The binder covered a patch made mostly of loops on the target, a halocyanin domain-containing protein from Natronoarchaeaceae. There a phenylalanine, a threonine and a proline lay among acidic side chains and a histidine. The binder, a minibinder of 66 residues, met this surface with two strands and a helix. All structures and outcomes described here are a model's predictions, plausible but never measured.

Target sequence: MTHDNTLDRRRFLVATAGTAASATLLAGCSASGDEGDESGNGGGDGDGGDGGSGAPDAVADFLGDANNYDGVVDETGADEVTVAVGPGGNNSFDPAAVRVDAGTTVVWEWDSPNHNVVAENVPTDWSGHEDFENGGFTYEHTFEEAGEYLYVCTPHKSVGMKGAIIVE

Starting binder sequence: KKTYYFVFVDKNDPTREVEAELKDDGTYVVEDEDENIDLRFKDFDEMSNILYKKYGFKPKSVKRDV

Predicted starting complex, target first:
């Protein structure tokens, strides 16, 4: 059963040549998310800028184009915090940004398929979880070192699937 | 500098893999002579859907080239 690896090769080539044209039509949509909007939250700057719960500049810059970023959720004092991966089939981490104490365990729970959690800019050697997983999967990591941990879902970074853990 | 390679595996034979390279211009390129695949996409989910439905490959992981 697993040895049918050579059938349909030529058929697939013909079919995919016709389909390739539609794939190029999607290029415009994903490009806009990345050109971002580095100043997309400019309206927020008008309030004087000293909210104690405000995101560090690096977090705010990184999450400026994130799908569901609406400030940092403060979970300091918790032993464990859950981040949903792809809730409702959306390309998002929920919450997008979380503040925790050093020693807190973060649990990512997958709600939809084809997501991962990959470190992009972190103060340690934490790399995340590079495998793609389906709903019901969980991955956890305990953050011992203070700092800002910026991460993405690599297939969905360009459409705003980004997150941050702020460890104090 | 860093290039992402997305690894897809045959749903019926985990020893068969193909890779999609994410180019700097945001294009995913899938080239595999053994599978007779030479495709380009701008959207990961569209690529994943086509690789699954037409070729029987499902997403597995990402690799980085340093």
């Amino acid at each position: 059963m697993t040895h049918d690896n050579t059938l349909d090769r030529r058929r697939f080539l013909v079919a995919t040549a016709g389909t390739a044209a539609s794939a190029t039509l999607l290029a415009g949509c994903s490009a806009s998310g990345d050109e971002g909007d580095e100043s997309g939250n400019g309206g927020g700057d008008g309030d004087g800028g000293d909210g104690g719960s405000g995101a560090p500049d690096a977090v705010a810059d990184f999450l400026g184009d994130a799908n569901n970023y609406d400030g940092v959720v403060d979970e300091t004092g918790a032993d464990e915090v859950t981040v949903a991966v792809g809730p409702g089939g959306n390309n998002s981490f929920d919450p997008a940004a979380v503040r925790v104490d050093a020693g807190t365990t973060v649990v990512w729970e997958w709600d939809s398929p084809n997501h991962n959690v990959v470190a992009e800019n972190v103060p340690t050697d934490w790399s995340g979880h590079e495998d793609f997983e389906n709903g019901g999967f969980t991955y956890e990591h305990t953050f011992e070192e203070a700092g800002e941990y910026l991460y993405v879902c690599t297939p969905h970074k360009s459409v705003g699937m980004k997150g941050a853990i702020i460890v104090e | 500098k860093k290039t992402y390679y997305f690894v897809f595996v045959d749903k019926n034979d985990p020893t068969r893999e193909v890779e999609a390279e994410l180019k700097d211009d945001g294009t995913y390129v899938v080239e595999d002579e053994d599978e007779n695949i030479d495709l380009r996409f701008k959207d990961f989910d569209e690529m994943s859907n086509i690789l699954y439905k037409k070729y029987g490959f499902k997403p597995k992981s990402v690799k980085r080239d340093v």

## Variant 1: positions 28, 61 and 64

The first variant combined p.Tyr28Phe, p.Ser61Arg and p.Arg64Ile. Binder Tyr28 grazed target Pro155, and Ser61 rested on target Asp131. Arg64, in the same strand as Ser61, formed a salt bridge with target Glu130 and a hydrogen bond to the backbone of target Ala119.

Predicted affinity was higher than for the starting binder, making this the best design so far. In a shifted pose, Phe28 and Arg61 kept their predecessors' contacts, while Ile64 only brushed target Val118 and Glu130. The salt bridge was evidently dispensable. Arginine may suit the acidic Asp131, but the gain belonged to all three changes together.

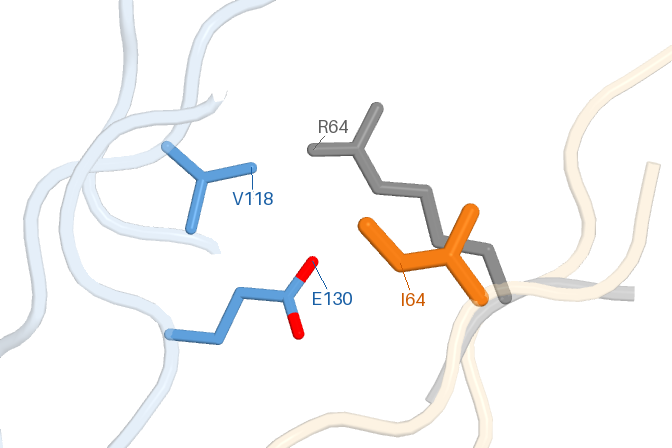
The p.Arg64Ile change beside target Val118 and Glu130, with the old side chain in gray, the new one in orange and target residues in blue. In every panel, a dashed line is a polar contact in that particular model; only those that persist from model to model count as bonds in the text.

## Variant 2: position 62

A single change, p.Val62His, replaced a binder strand residue that nestled against target Glu130 and Thr154.

Predicted affinity fell far below that of the best design so far, and the binder could not be placed reliably. Histidine's larger, polar ring probably did not fit the space valine had filled.

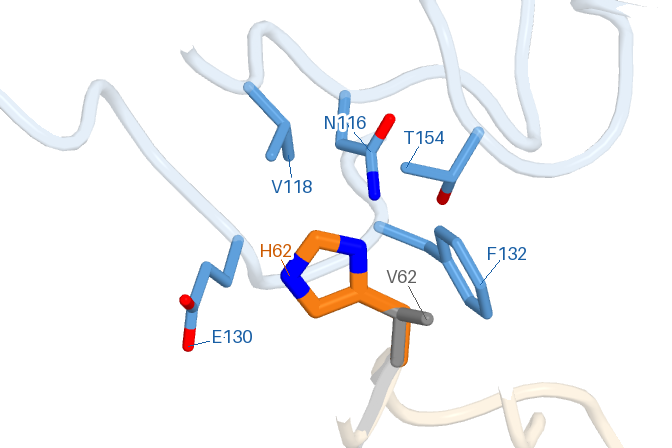
The p.Val62His change among target Asn116, Val118, Glu130, Phe132 and Thr154.

## Variant 3: positions 6, 44 and 59

Next came p.Phe6Ala, p.Phe44Leu and p.Pro59Lys. All three original residues leaned on target Phe132. Both phenylalanines also met target Pro155, and binder Phe6 reached target Thr154.

The result was much lower predicted affinity, with no dependable pose. Removing two aromatic rings and adding a charge likely dismantled a nonpolar cluster, though each change's share was unknown.

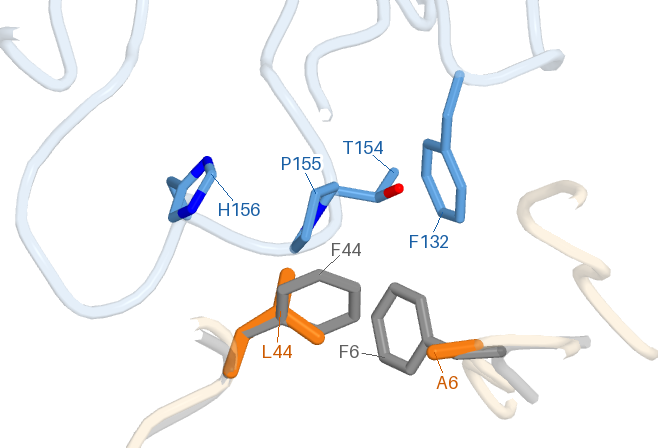
The p.Phe44Leu and p.Phe6Ala changes near target Phe132, Thr154, Pro155 and His156.

## Variant 4: positions 41, 48 and 64

This variant carried p.Phe41Asn, p.Ser48Met and p.Ile64Pro. Binder Phe41 had no lasting target contact, Ser48 in the helix skimmed target Asn114, and Ile64 lightly met target Val118 and Glu130.

Predicted affinity dropped steeply, and no convincing complex emerged. Such faint contacts hardly explained the loss. Proline in a strand, or polar asparagine replacing a hydrophobic ring, may have disturbed the binder's own fold.

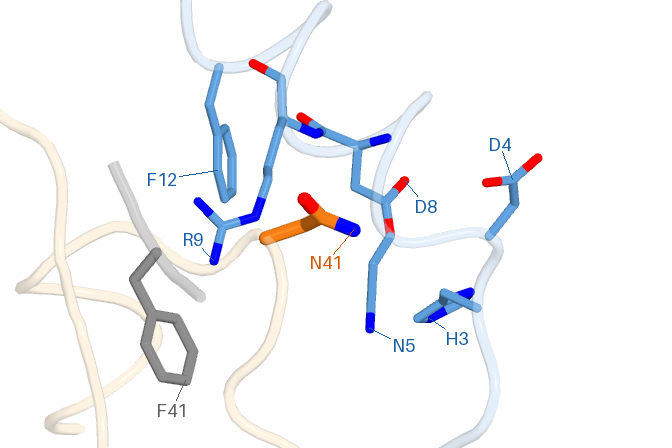
The p.Phe41Asn change, with target residues including Asp8, Arg9 and Phe12.

## Variant 5: positions 40, 45 and 64

The changes were p.Arg40Asp, p.Asp45Ala and p.Ile64Met. From the binder's helix, Asp45 lay against target His156 and hydrogen-bonded to it. Arg40 had no consistent partner, and Ile64 sat at the fringe of target Val118 and Glu130.

Far lower affinity was predicted, and the pose was uncertain. Alanine cannot make aspartate's side-chain hydrogen bond, although the charge reversal at 40 or the flexible methionine could also have contributed.

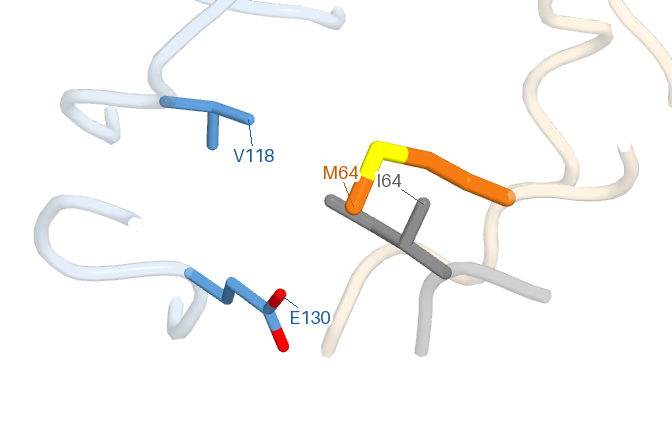
The p.Ile64Met change next to target Val118 and Glu130.

## Variant 6: positions 6, 41 and 59

Here p.Phe6Arg joined p.Phe41Tyr and p.Pro59Phe. Binder Phe6 covered target Phe132, Thr154 and Pro155, Pro59 pressed on that same Phe132, and Phe41 lacked a regular contact.

Predicted affinity was much lower, with no trustworthy placement. Arginine would bring a charge into the nonpolar cluster, and a bulky ring at 59 might crowd it.

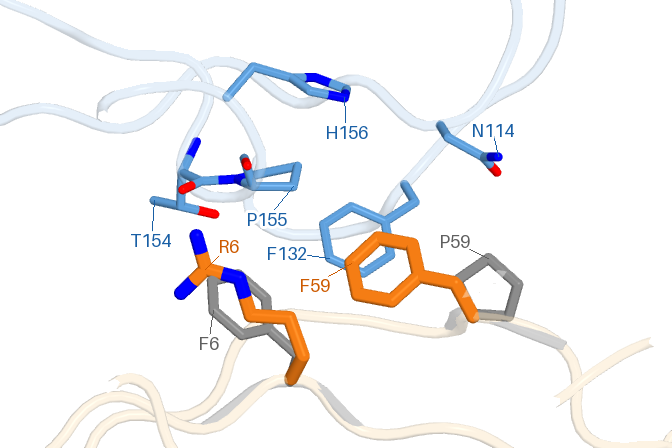
The p.Phe6Arg and p.Pro59Phe changes around target Phe132, Thr154 and Pro155.

## Variant 7: positions 45, 60 and 62

This set comprised p.Asp45Ile, p.Lys60Arg and p.Val62Gln. Binder Asp45 bonded to target His156, Lys60 shared a backbone hydrogen bond with target Phe132, and Val62 sat against target Glu130 and Thr154.

Predicted affinity was far lower, and the binding arrangement was unresolved. Isoleucine offered the histidine no hydrogen bond, while glutamine, like histidine earlier, may have been too large and polar for position 62.

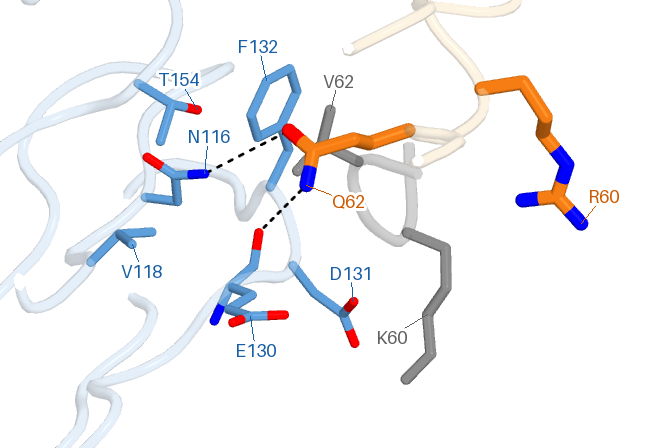
The p.Val62Gln and p.Lys60Arg changes along target Glu130, Asp131 and Phe132, with Thr154 nearby.

## Variant 8: positions 28, 45 and 54

The binder received p.Phe28Val, p.Asp45Thr and p.Lys54Tyr. Phe28 had brushed target Pro155, Asp45 had held target His156, and Lys54 in the helix had no persistent partner.

This combination lowered predicted affinity. The binder adopted a different pose, in which none of the new residues steadily touched the target. Losing the Pro155 and His156 contacts may have loosened the original arrangement.

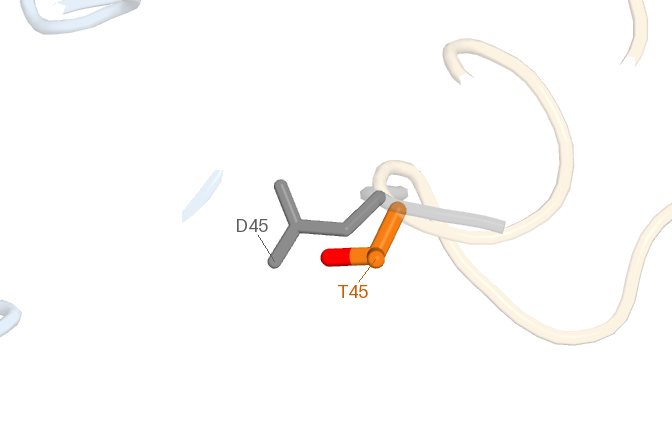
The p.Asp45Thr change, with no target residue close enough to be drawn.

## Variant 9: position 63

On its own, p.Lys63Arg exchanged one positive side chain for another in the strand carrying Val62. Binder Lys63 had no stable target contact.

Predicted affinity rose, and this became the best design so far. The pose shifted, but Arg63 found no steady partner either, so the contacts left the gain unexplained.

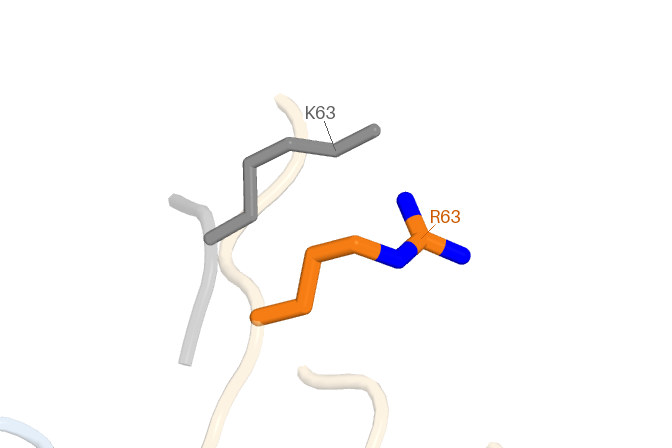
The p.Lys63Arg change, with no target residue within drawing range.

## Variant 10: positions 40 and 61

Two arginines were replaced through p.Arg40Phe and p.Arg61Ala. Binder Arg40 now rested on Phe12, near the target's N-terminus, and Arg61 lay on target Asp131.

The pair gave lower predicted affinity. With the pose shifted, Phe40 made no lasting contact, while Ala61 still met Asp131. The loss could reflect the missing Phe12 contact or reduced positive charge beside an acidic loop.

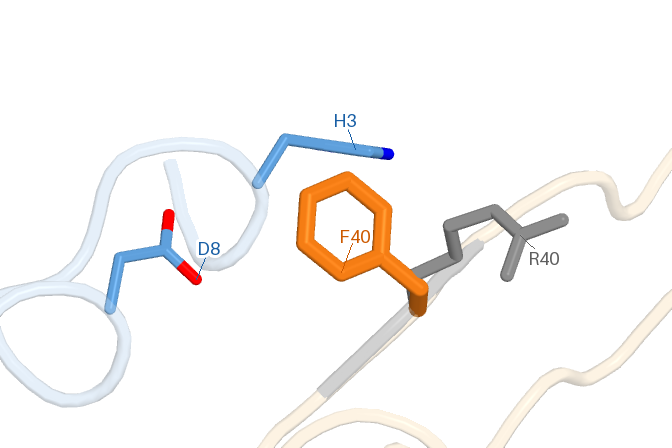
The p.Arg40Phe change, shown with target His3 and Asp8.

## Variant 11: positions 28 and 38

Here p.Phe28Tyr restored the starting residue, alongside p.Asp38Val. Binder Phe28 grazed target Pro155, whereas Asp38, in another strand, had no regular partner.

Predicted affinity came out lower. Tyr28 still grazed Pro155, and Val38 skimmed target Val14. However, the pose moved: binder Lys2 lost a hydrogen bond to the backbone of target Glu120, and Asp45 no longer packed against target His156. Those indirect losses may have mattered.

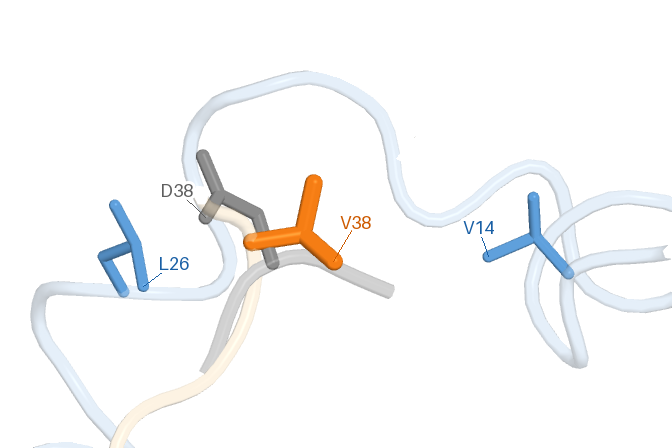
The p.Asp38Val change near target Val14 and Leu26.

## Variant 12: positions 38 and 46

This variant paired p.Asp38Ile with p.Glu46Gln, removing two negative charges. Binder Asp38 had no steady contact, and Glu46 in the helix just reached target Ala15.

Lower predicted affinity followed. Neither new residue held on to the target, although the shifted pose brought binder Phe44 onto target Asn114 and binder Tyr55 onto target Phe12. The contacts offered no clear reason for the decline.

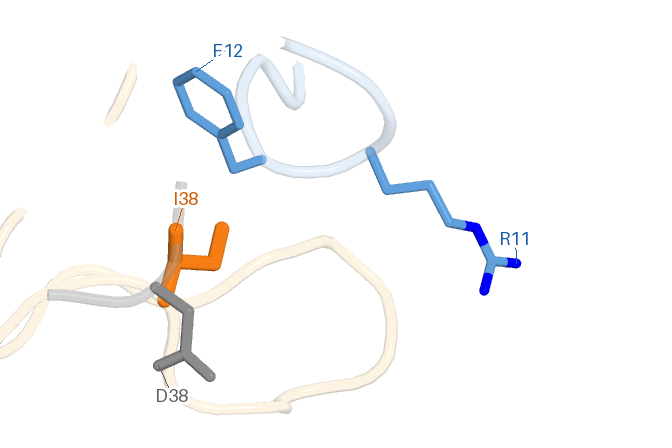
The p.Asp38Ile change with target Arg11 and Phe12.

## Variant 13: positions 6, 46 and 60

The changes were p.Phe6Tyr, p.Glu46Ile and p.Lys60Arg. Binder Phe6 sat on target Phe132, Thr154 and Pro155, Glu46 brushed target Ala15, and Lys60 bonded backbone to backbone with target Phe132.

Predicted affinity was far lower. Yet in the shifted pose, Tyr6 kept its packing and added a hydrogen bond to the Thr154 backbone. Arg60 kept its backbone bond and gained a salt bridge with target Asp131, while Ile46 grazed target Arg10. These contacts did not explain the drop. One possibility was that burying tyrosine's hydroxyl cost more than its bond returned.

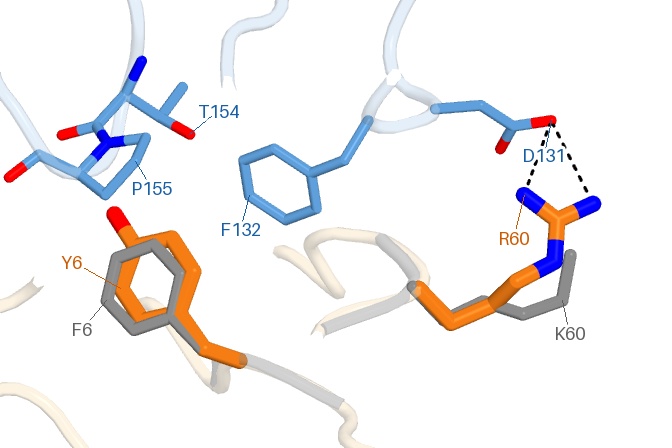
The p.Phe6Tyr and p.Lys60Arg changes beside target Asp131, Phe132, Thr154 and Pro155.

## Variant 14: positions 2, 45 and 64

Next were p.Lys2Arg, p.Asp45Ala and p.Ile64Val. Binder Lys2, in a loop, hydrogen-bonded to the backbone of target Glu120. Asp45 engaged target His156, and Ile64 lightly touched target Val118 and Glu130.

Predicted affinity declined. The pose shifted, with Arg2 keeping the bond and also lying against Glu120, and Val64 retaining the light contacts. Ala45 lost hold of His156, making it the likeliest cause.

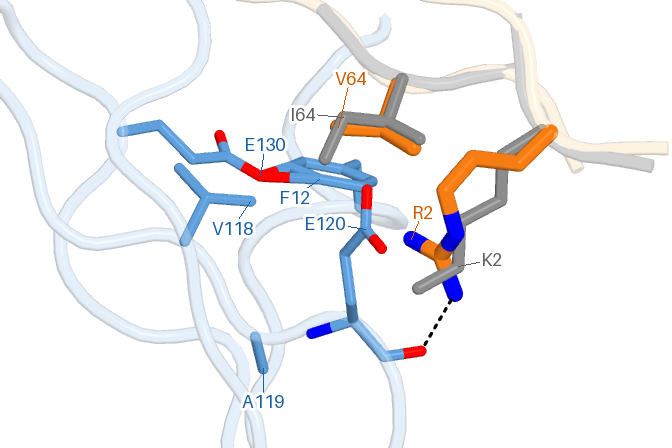
The p.Lys2Arg and p.Ile64Val changes near target Val118, Ala119, Glu120 and Glu130.

## Variant 15: positions 38, 44 and 46

This variant brought together p.Asp38Val, p.Phe44Leu and p.Glu46Arg. Binder Phe44 pressed on target Phe132 and Pro155, Glu46 skimmed target Ala15, and Asp38 had no consistent partner.

Predicted affinity fell sharply, leaving no credible pose. Leucine may have been a poor stand-in for the flat ring, though replacing Asp38 and Glu46 had accompanied earlier losses too.

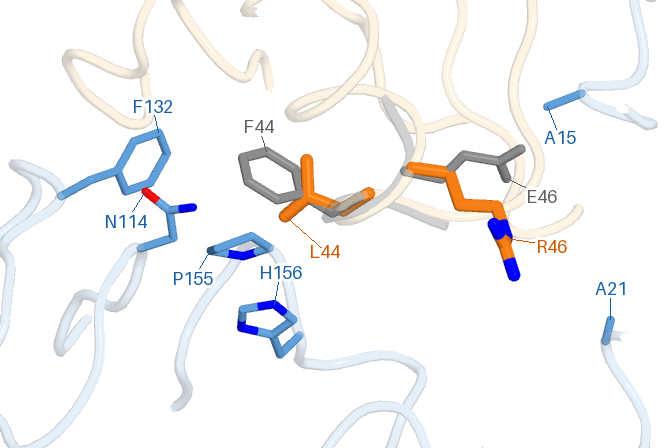
The p.Phe44Leu and p.Glu46Arg changes, with target residues including Ala15, Phe132 and Pro155.

## Variant 16: positions 2 and 62

Two prolines entered through p.Lys2Pro and p.Val62Pro. Binder Lys2 bonded to the backbone of target Glu120. Val62 packed against target Glu130 and Thr154, and at this stage shared a backbone hydrogen bond with Glu130.

Predicted affinity was essentially unchanged, and the best design so far stayed in place. Both hydrogen bonds vanished, but Pro62 kept the packing and extended it to target Phe132. In the shifted pose, binder Phe44 also lay against target Asn114, and Asp45 hydrogen-bonded to it. These additions may have offset the losses. Unlike histidine and glutamine, proline is compact and nonpolar, which probably suited position 62.

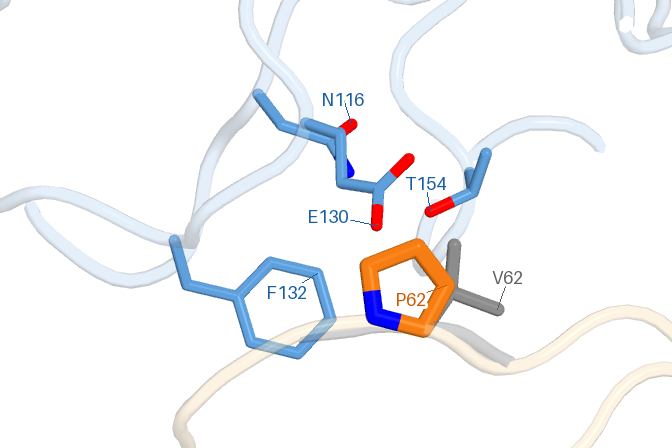
The p.Val62Pro change among target Asn116, Glu130, Phe132 and Thr154.

## Variant 17: positions 48, 54 and 66

This set contained p.Ser48Ala, p.Lys54Arg and p.Val66Gln. Binder Ser48 just reached target Asn114, while Lys54 and the terminal Val66 had no lasting contacts.

Higher predicted affinity made this the best design so far. Ala48 still skimmed Asn114, Arg54 remained without a partner, and Gln66 brushed target Thr16. The pose shifted, and binder Lys2 lost its bond to target Glu120. The contacts explained little, but alanine favors helices and may have steadied this one.

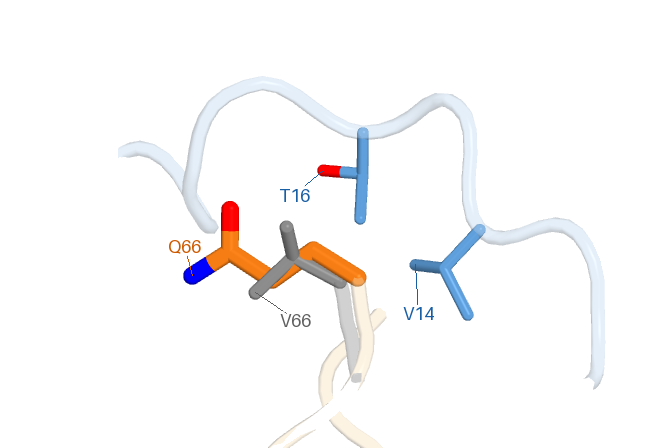
The p.Val66Gln change near target Val14 and Thr16.

## Variant 18: positions 26 and 41

The changes p.Gly26Leu and p.Phe41Leu each put leucine into a binder strand. Neither original residue had a steady target contact.

Predicted affinity was higher, and both changes were kept. In a shifted pose, Leu26 settled against target Ser158, while Leu41 had no regular partner. Adding a side chain where glycine had none plausibly widened the interface, although the two changes were not tested separately.

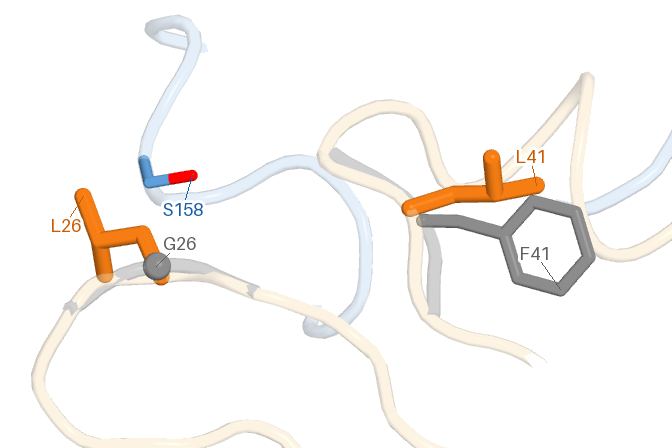
The p.Gly26Leu and p.Phe41Leu changes, shown with target Ser158.

## What this target wants

The best design overall was variant 18, which also carried the changes from variants 1, 9 and 17. Its predicted affinity was far higher than the starting binder's, and its interface was modelled with confidence.

Final binder sequence: KKTYYFVFVDKNDPTREVEAELKDDLTFVVEDEDENIDLRLKDFDEMANILYKRYGFKPKRVRIDQ

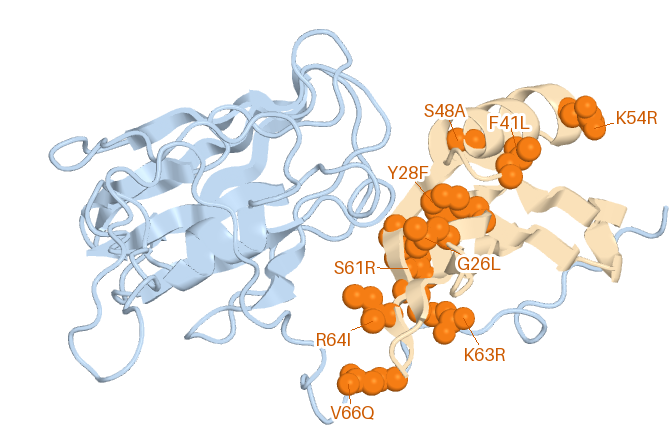
The final complex, with the target in pale blue, the binder in pale orange and side chains that differ from the start as orange spheres.

The predictions favored a nonpolar cluster over target Phe132, Thr154 and Pro155, built from phenylalanines at binder positions 6 and 44 and proline at 59, and flanked by Tyr4 and Phe28. Position 62 suited a compact, nonpolar residue such as valine, while leucine at 26 extended the coverage to target Ser158.

Around that cluster, the favored design used binder Asp45 to hydrogen-bond with target His156. Binder Lys60 and Val62 made backbone bonds to target Phe132 and Glu130, and positive side chains at 60 and 61 met target Asp131, with Lys60 forming a salt bridge.

The predictions argued against large polar residues at binder position 62 and against replacing Phe6, Phe44, Pro59 or Asp45. Replacing Asp38 or Glu46 also accompanied losses, despite their scant contacts. Apart from histidine at 62, these warnings came from combined changes. Extra polar contacts were no guarantee of higher predicted affinity, and the safer course was to preserve the central packing and explore its edges.